# Side-chain replacements in a minibinder against a UBN2_2 domain

The target is a UBN2_2 domain-containing protein from Pentapetalae.

Target sequence: MDIDYAIRKDEPPNITASSTLDAIDLYEKWERPNRLSVMFIKTKISASIHGSVDKHTKVKDLLKAIDEKLASSDKALASTLIMQFSSIRLTEIKGVRDHIMRMGDIAAQLKDLKVTISDTFLAHYILCTLPHQYDPFKLYYNTHKDKWSINELMTMCV

Starting minibinder: DASERFPLGFRSRLEAAASSPDEEEIEREFRKFVEEIGGPELPLFSDPEFVENALEIIRSFRRLMN

The predicted pose of the binder on its target:
């Protein structure tokens, strides 16, 4: 039995008293993989998603509902990460290593959501979040043409 | 505190860019933002490479939100 058949094929016409043997065979060829796939997927999704998608009896509809739920969650997470990225500042001269790591972690999470922040932009932005005691490093960076990676930024600031 | 020294609006500019149909307006607004975060101590953000990197952030965020 081809378990993914109902993912690739739409539900055939419903069976009636006038249905041919071929029509009955076609429906059964779809219906069993559909039922098994729905049961399997429902056992694998988290409880927080399950309640919002539990009503779906067709695997195509179930998968679409899961994708829409996950996409909505991704948008909320991305908005939260952007808010954090835009609001984080280092207020004291110490702790710059942890600060750079935190900003880098947020950028990596955004990259996983397909929101890409390049290393060179990230290095620039982090420099703008540092307190005034780091102004000599900002000037040094400004007077050199080289673009820093996050690792290079870490080396220069730590 | 330091939030006054950085433009409020990186998030707001990204969200506005995600909803705007006018890419030239989006580029113009984000170029202003990049220049603002640099301040007088970091006037280097006139580099076209940094502008293009910033625009790619907008484009990728716009793709996610749409």
């Amino acid at each position: 039995m081809d378990i993914d058949y109902a993912i690739r094929k739409d539900e055939p016409p419903n069976i009636t008293a006038s249905s041919t043997l071929d029509a009955i065979d076609l429906y059964e060829k779809w219906e069993r993989p559909n039922r098994l796939s729905v049961m399997f997927i429902k056992t694998k999704i988290s409880a927080s998603i399950h309640g919002s998608v539990d009503k779906h009896t067709k695997v195509k509809d179930l998968l679409k509902a899961i994708d829409e739920k996950l996409a909505s969650s991704d948008k909320a997470l991305a908005s939260t990460l952007i808010m954090q990225f835009s609001s984080i500042r280092l207020t004291e001269i110490k702790g710059v290593r942890d600060h750079i790591m935190r900003m880098g972690d947020i950028a990596a999470q955004l990259k996983d959501l397909k929101v890409t922040i390049s290393d060179t932009f990230l290095a620039h932005y982090i420099l703008c979040t540092l307190p005034h005691q780091y102004d000599p490093f900002k000037l040094y960076y400004n007077t050199h043409k080289d673009k820093w990676s996050i690792n290079e930024l870490m080396t220069m600031c730590v | 505190d330091a939030s006054e020294r950085f433009p409020l609006g990186f998030r707001s500019r990204l969200e506005a860019a995600a909803s705007s149909p006018d890419e030239e307006e989006i580029e113009r607004e984000f170029r202003k933002f990049v220049e603002e975060i640099g301040g007088p101590e970091l006037p280097l953000f006139s580099d076209p490479e940094f502008v293009e990197n910033a625009l790619e952030i907008i484009r990728s965020f716009r793709r996610l939100m749409n």

All structures and binding changes described here are computed predictions, unconfirmed by measurement.

## Phe50→Ala + Leu64→Ile

Q: With Phe50→Ala + Leu64→Ile in its third helix, is the binder predicted to be stronger or weaker?

A: Weaker. Alanine removes an aromatic ring and isoleucine suits helices less than leucine, but neither complex is modelled reliably enough to show a cause. The starting sequence remains the working design, on which each variant is built.

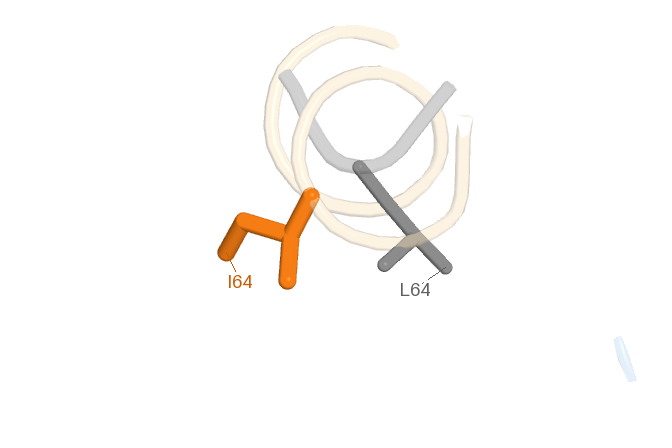
Leu64→Ile, with the old binder overlaid on the new pose, the old side chain gray and the new orange; target residues, blue in close-ups, are too distant to appear. These views use one predicted model apiece and draw its polar contacts as dashes; the text follows the consensus of the predictions, so the two can differ.

## Ser60→Tyr + Leu64→Arg

Q: In what direction, if any, does Ser60→Tyr + Leu64→Arg move predicted binding?

A: Downward. Helix 3 gains bulk and a positive charge, but its placement on the target is uncertain, and neither replacement can be singled out. Both are dropped.

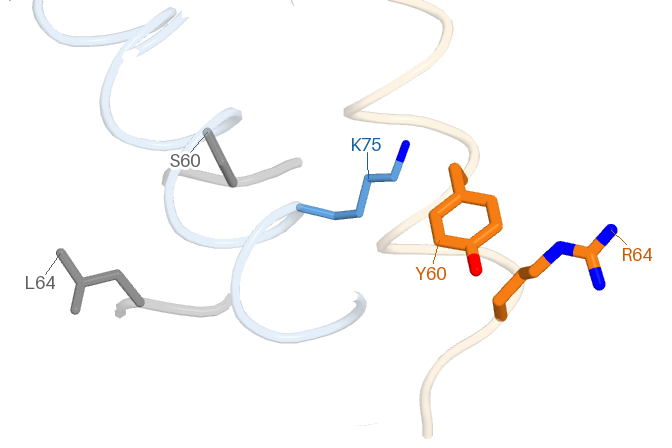
Ser60→Tyr + Leu64→Arg with target Lys75, the old binder overlaid on the new pose.

## Leu42→Glu + Phe50→Thr

Q: Does binding get worse or better with Leu42→Glu + Phe50→Thr?

A: Worse, by prediction, so the pair is discarded. Two hydrophobic binder residues, in a loop and in helix 3, become polar. Lost packing could be responsible, though no dependable structure shows it.

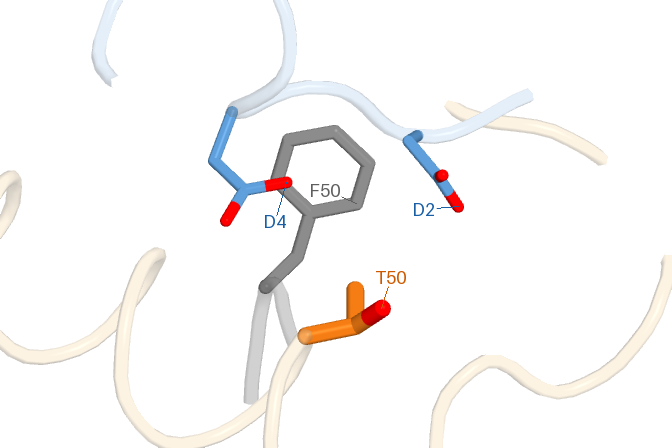
Phe50→Thr in overlay, with target Asp2 and Asp4.

## Glu41→Thr

Q: Does the Glu41→Thr variant hold the target more tightly?

A: Seemingly not; its modelled grip stays similar. The binding geometry is unresolved, but this negative charge in a binder loop appears dispensable. The working design keeps Glu41.

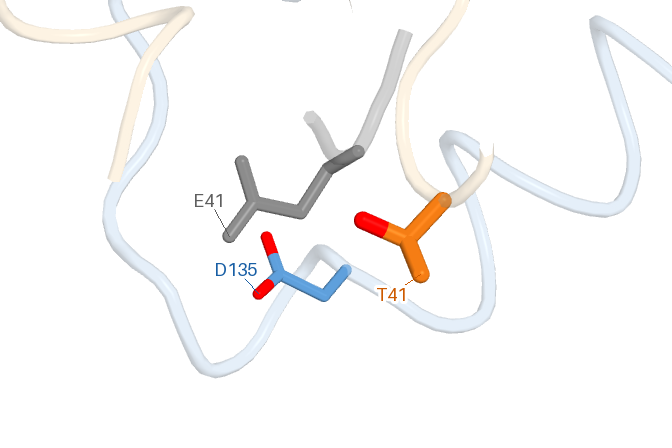
Glu41→Thr with target Asp135.

## Asn53→Glu + Phe61→Gln

Q: Is the binder worse than the working design after Asn53→Glu + Phe61→Gln?

A: Yes, it is predicted to bind worse. Helix 3 acquires a negative charge and trades an aromatic ring for an amide. No trustworthy contacts separate the two effects, and neither replacement stays.

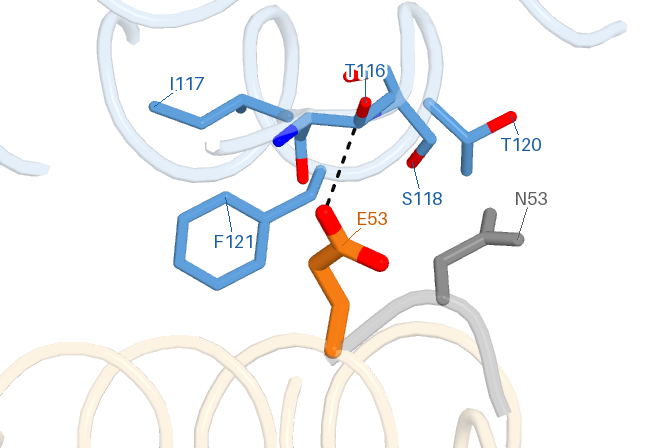
Asn53→Glu with target Thr116, Ile117, Ser118, Thr120 and Phe121.

## Phe6→Glu + Leu42→Phe

Q: Would you expect a stronger or weaker binder from Phe6→Glu + Leu42→Phe?

A: Weaker, as computed. Helix 1 swaps a ring for a charge while a loop gains a ring. With the docking uncertain, the cause is unknown. The pair is set aside.

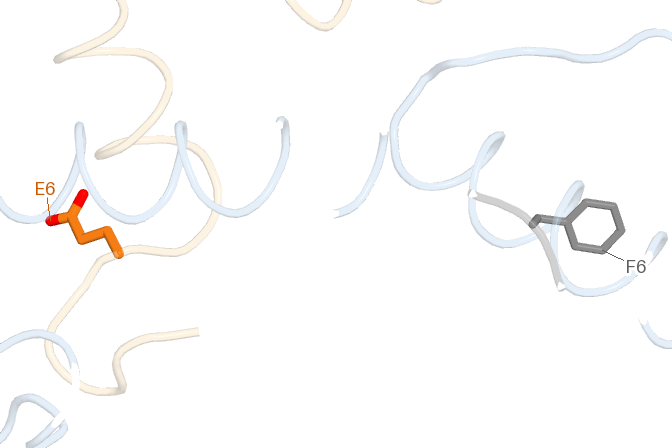
Phe6→Glu in overlay, with no target residue near enough to draw.

## Glu49→Ala

Q: Which way, if any, does Glu49→Ala shift computed binding?

A: Downward, so Glu49 stays. Alanine generally suits helices, which suggests that the lost carboxylate matters more than any disturbance to helix 3. No target partner can be reliably assigned.

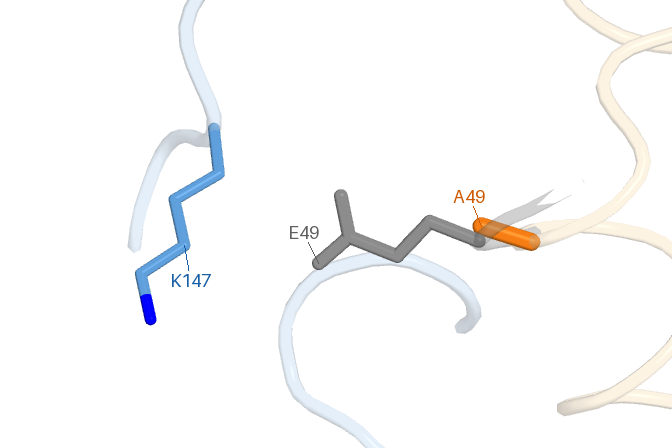
Glu49→Ala with target Lys147.

## Glu49→Lys

Q: Can you tell me whether binding gets worse or better with Glu49→Lys?

A: Worse, the prediction says, and lysine is rejected. Removing and reversing this binder charge both hurt, hinting at a preference for an acid, although the modelled complexes are too uncertain to say why.

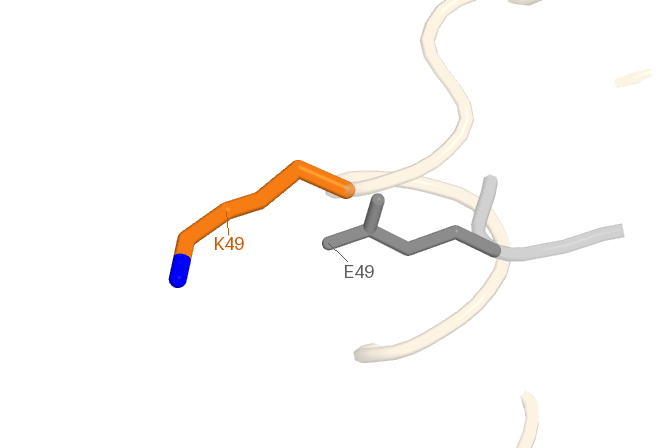
Glu49→Lys in overlay, with no target residue in drawing range.

## Glu15→Asp + Ser60→Ala

Q: Does Glu15→Asp + Ser60→Ala tighten the binder's hold?

A: Seemingly not; its predicted grip loosens. An acidic side chain shortens in helix 1 and a hydroxyl disappears from helix 3, with no reliable contacts to explain the loss. Neither change is kept.

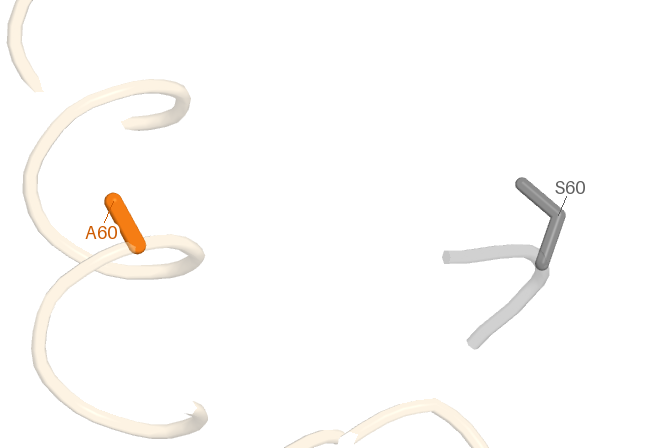
Ser60→Ala in overlay, with no target residue close enough to show.

## Ile57→Trp

Q: Does Ile57→Trp leave the binder worse than the working design?

A: Yes, it is expected to bind worse. The much larger indole may crowd its surroundings on helix 3, though the binder's position is unsettled. Isoleucine remains.

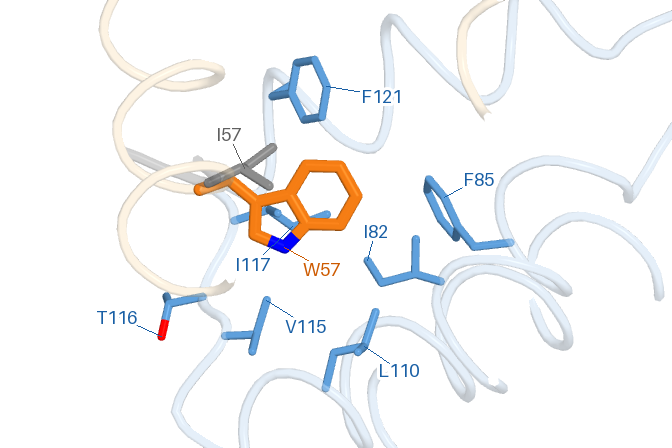
Ile57→Trp with target residues including Ile82, Val115, Ile117 and Phe121.

## Met65→Asn

Q: If Met65→Asn is made, is the modelled binder stronger or weaker?

A: Weaker. Asparagine is shorter, more polar and less suited to helices, any of which might matter at the end of helix 3. No credible pose decides among them, and the variant is dropped.

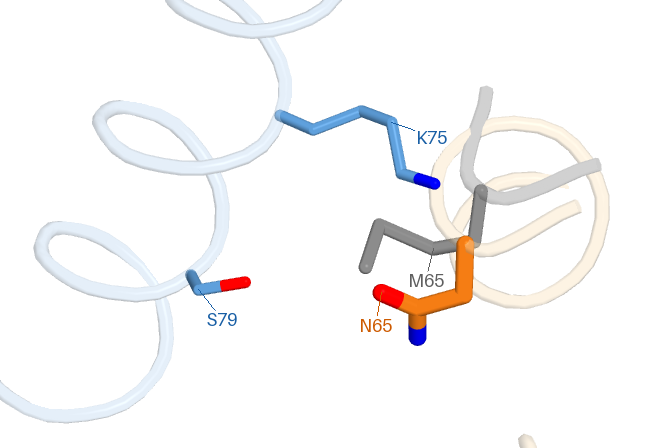
Met65→Asn with target Lys75 and Ser79.

## Arg11→His + Phe61→Lys

Q: In what direction, if any, does Arg11→His + Phe61→Lys move predicted binding?

A: Downward, leaving the working design unchanged. Helix 1 loses a long cation and helix 3 gains one. Both variants with a polar residue at binder position 61 fare worse, so its ring may matter, but each carries a second replacement and lacks dependable contacts.

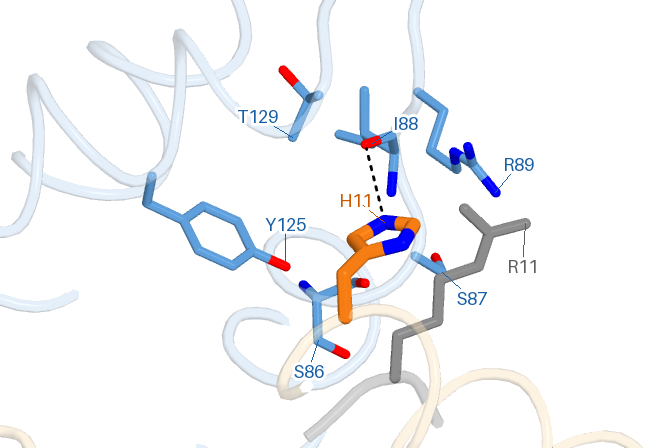
Arg11→His in overlay, with target residues including Ser86, Ser87, Arg89 and Tyr125.

## Ile37→Thr

Q: Does binding get worse or better with Ile37→Thr?

A: Far better, by prediction, and this variant becomes the working design. The binder now takes a well-defined position on the target, yet its Thr37, in helix 2, makes no consistent target contact. The contacts therefore do not explain the gain. A smaller, more polar side chain may act indirectly, by changing how the binder's helices or the nearby loop settle.

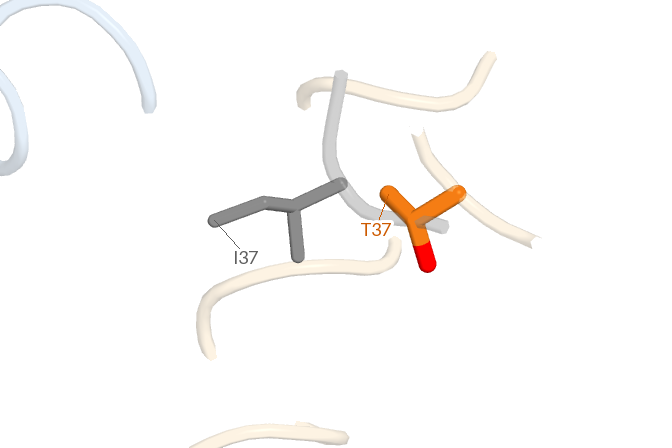
Ile37→Thr in overlay, with no target residue near enough to draw.

## Pro7→Val

Q: Does the Pro7→Val variant hold the target more tightly?

A: Seemingly yes, as modelled. In helix 1, proline rests against target Tyr125; valine keeps that contact and adds Cys128. Elsewhere, binder Glu15 meets target Met83, and binder Glu56 meets target Thr116. Valine's compact, branched side chain plausibly fills this patch better, and it restores the backbone NH that proline lacks. Val7 joins Thr37 in the working design.

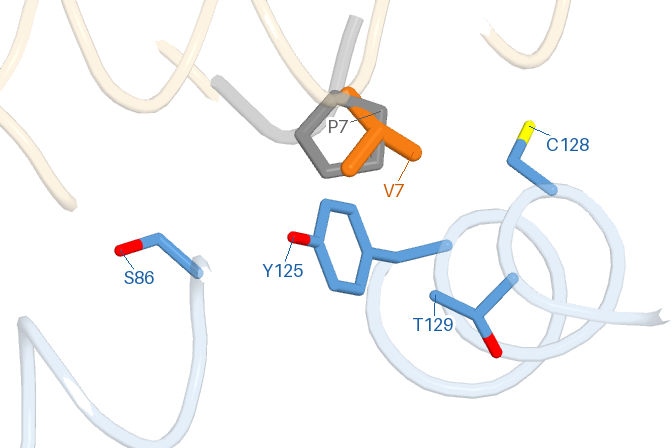
Pro7→Val with target Ser86, Tyr125, Cys128 and Thr129.

## Phe50→Tyr

Q: Is the binder worse than the working design after Phe50→Tyr?

A: No, it is predicted to bind about the same. Either ring on helix 3 lies against target Phe121 and His124, so the hydroxyl seems tolerated without adding much. Binder Glu49 gains contact with target Lys147, while binder Phe6 leaves target Tyr125. Phe50 is retained.

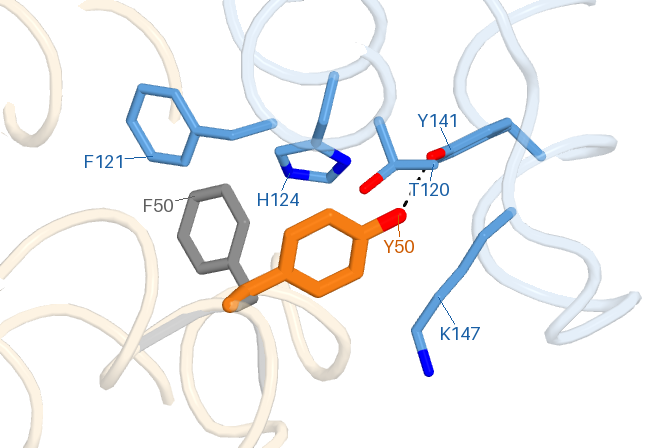
Phe50→Tyr with target Thr120, Phe121, His124, Tyr141 and Lys147.

## Phe6→Lys + Asn53→Gln

Q: Would you expect a stronger or weaker binder from Phe6→Lys + Asn53→Gln?

A: Weaker, as computed. In helix 1, Phe6 leans on target Tyr125, whereas lysine finds no lasting partner. In helix 3, Gln53 preserves asparagine's hydrogen bond to target Ser118 and its packing against Phe121.

Other contacts shift too. Binder Ser3 loses target Cys128, and binder Leu44 trades target Tyr141 and Asn142 for Phe121. Binder Val7 reaches target Arg89, and the backbone of binder Pro43 hydrogen-bonds to target His124. The lost aromatic contact is a plausible cause, but it is not isolated. Neither replacement is kept.

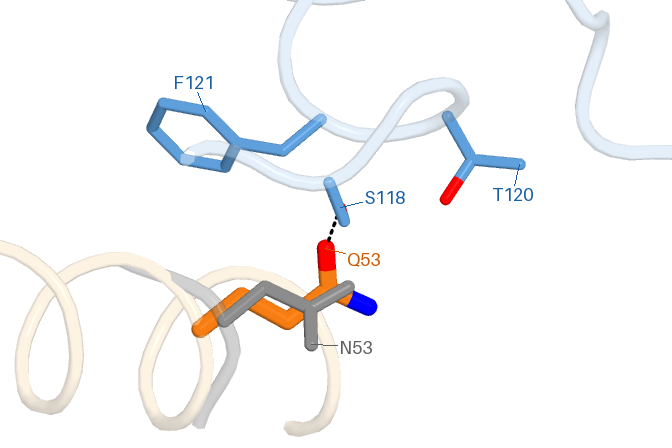
Asn53→Gln with target Ser118, Thr120 and Phe121.

## Phe50→Thr + Leu64→Trp

Q: Which way, if any, does Phe50→Thr + Leu64→Trp move predicted binding?

A: Neither way; it stays about level. Thr50 keeps phenylalanine's contact with target Phe121 but loses His124. Farther along helix 3, where leucine touches only target Ala78, Trp64 also covers Asp74, Lys75 and Leu113, and hydrogen-bonds to the Leu113 backbone.

Binder Val7 and Met65 gain target Arg89 and Ser79, respectively. Binder Asn53 loses target Phe121, while binder Glu56 and Ser60 let go of target Thr116. Gains and losses may cancel, and the working design stands.

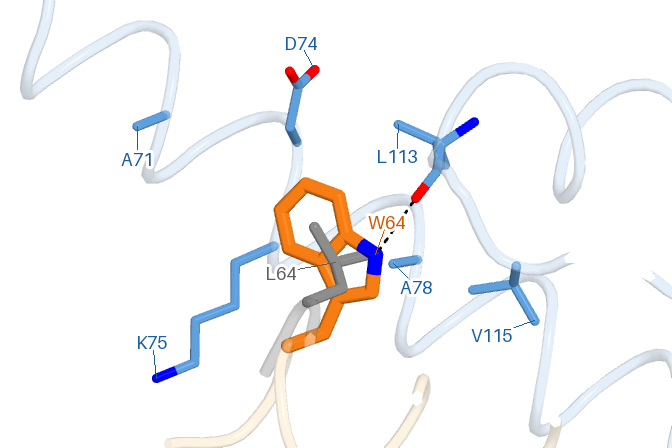
Leu64→Trp with target residues including Asp74, Lys75, Ala78 and Leu113.

## Val7→Tyr

Q: Can you tell me whether binding gets worse or better with Val7→Tyr?

A: Worse, by prediction. Valine sits against target Tyr125 and Cys128. Tyrosine gives up Cys128, touches Ser86, Arg89, Tyr125 and Thr129, and hydrogen-bonds to the target backbone at Ser86 and Ser87. However, binder Arg11 loses its hydrogen bond to target Ser87, and binder Leu44 loses target Asn142. The large ring may make its contacts at its neighbours' expense, so Val7 stays.

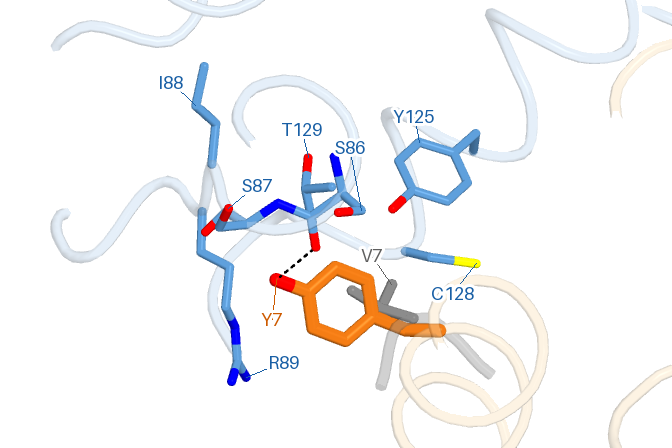
Val7→Tyr with target residues including Ser86, Ser87, Arg89, Tyr125 and Cys128.

## Glu15→Arg + Met65→His

Q: Does the Glu15→Arg + Met65→His variant hold the target more tightly?

A: Seemingly yes, as modelled. In helix 1, Arg15 lies against target Met83 as glutamate does, despite the opposite charge. In helix 3, methionine's contact with target Lys75 gives way to a hydrogen bond from His65 to target Ser79.

Binder Val7 adds target Arg89 and Thr129, binder Phe10 moves from target Phe121 to Ser86, and binder Glu56 and Ser60 release target Thr116. The new hydrogen bond or the reseating of helix 1 may help, but neither replacement can take sole credit. Both are carried forward.

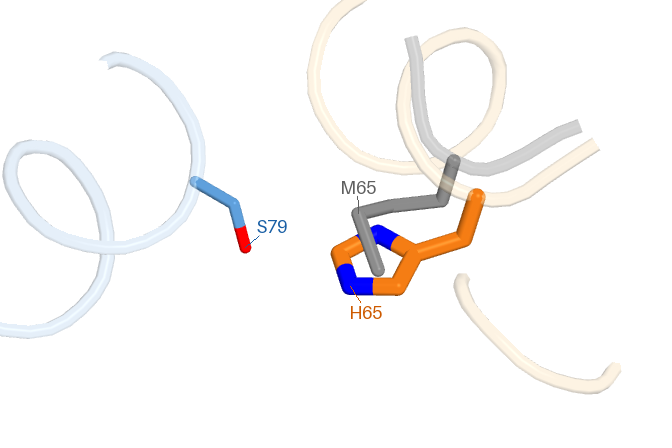
Met65→His in overlay, with target Ser79.

## The final design and what the target wants

The best design combines Pro7→Val + Glu15→Arg + Ile37→Thr + Met65→His. It is predicted to bind far better than the start, with a confidently modelled interface.

Final sequence: DASERFVLGFRSRLRAAASSPDEEEIEREFRKFVEETGGPELPLFSDPEFVENALEIIRSFRRLHN

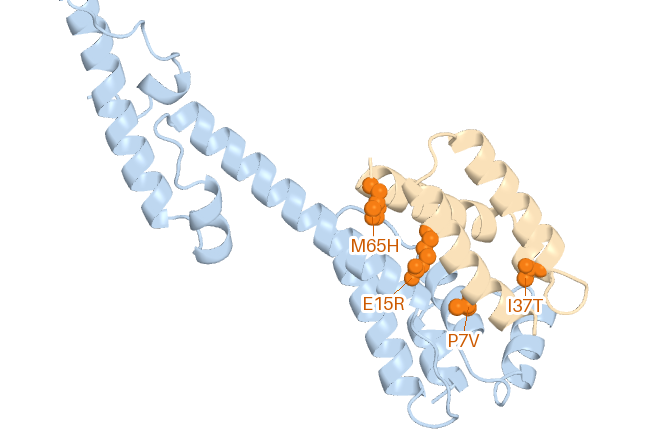
The whole final complex, with the target pale blue, the binder pale orange and side chains that differ from the start as orange spheres.

The predictions favor a largely hydrophobic face built from helices 1 and 3. On helix 1, compact Val7 fits against target Arg89, Tyr125, Cys128 and Thr129, while the binder's aromatic Phe6 and Phe10 also meet Tyr125. On helix 3, Phe50, Ala54 and Ile57 gather around target Phe121, and tyrosine serves about equally at position 50. Binder Leu14 and Phe61 cover target Ile82, and binder Leu64 lies over target Ala78. From the loop, Leu44 and Phe45 reach target His124 and Cys128, respectively.

Polar partners complete the modelled site. Binder Glu4 and Asp47 form salt bridges with target Arg89 and Lys147, and binder Asn53 and His65 hydrogen-bond to target Ser118 and Ser79. The predictions favor His65 together with Arg15, and strongly favor threonine over isoleucine at binder position 37, although it has no regular target partner.

They argue against proline or bulky tyrosine at binder position 7, tryptophan at 57, asparagine at 65, and alanine or lysine in place of Glu49. Polar or charged substitutes for Phe6 and Phe61 also look unfavorable, though that evidence comes only from paired replacements.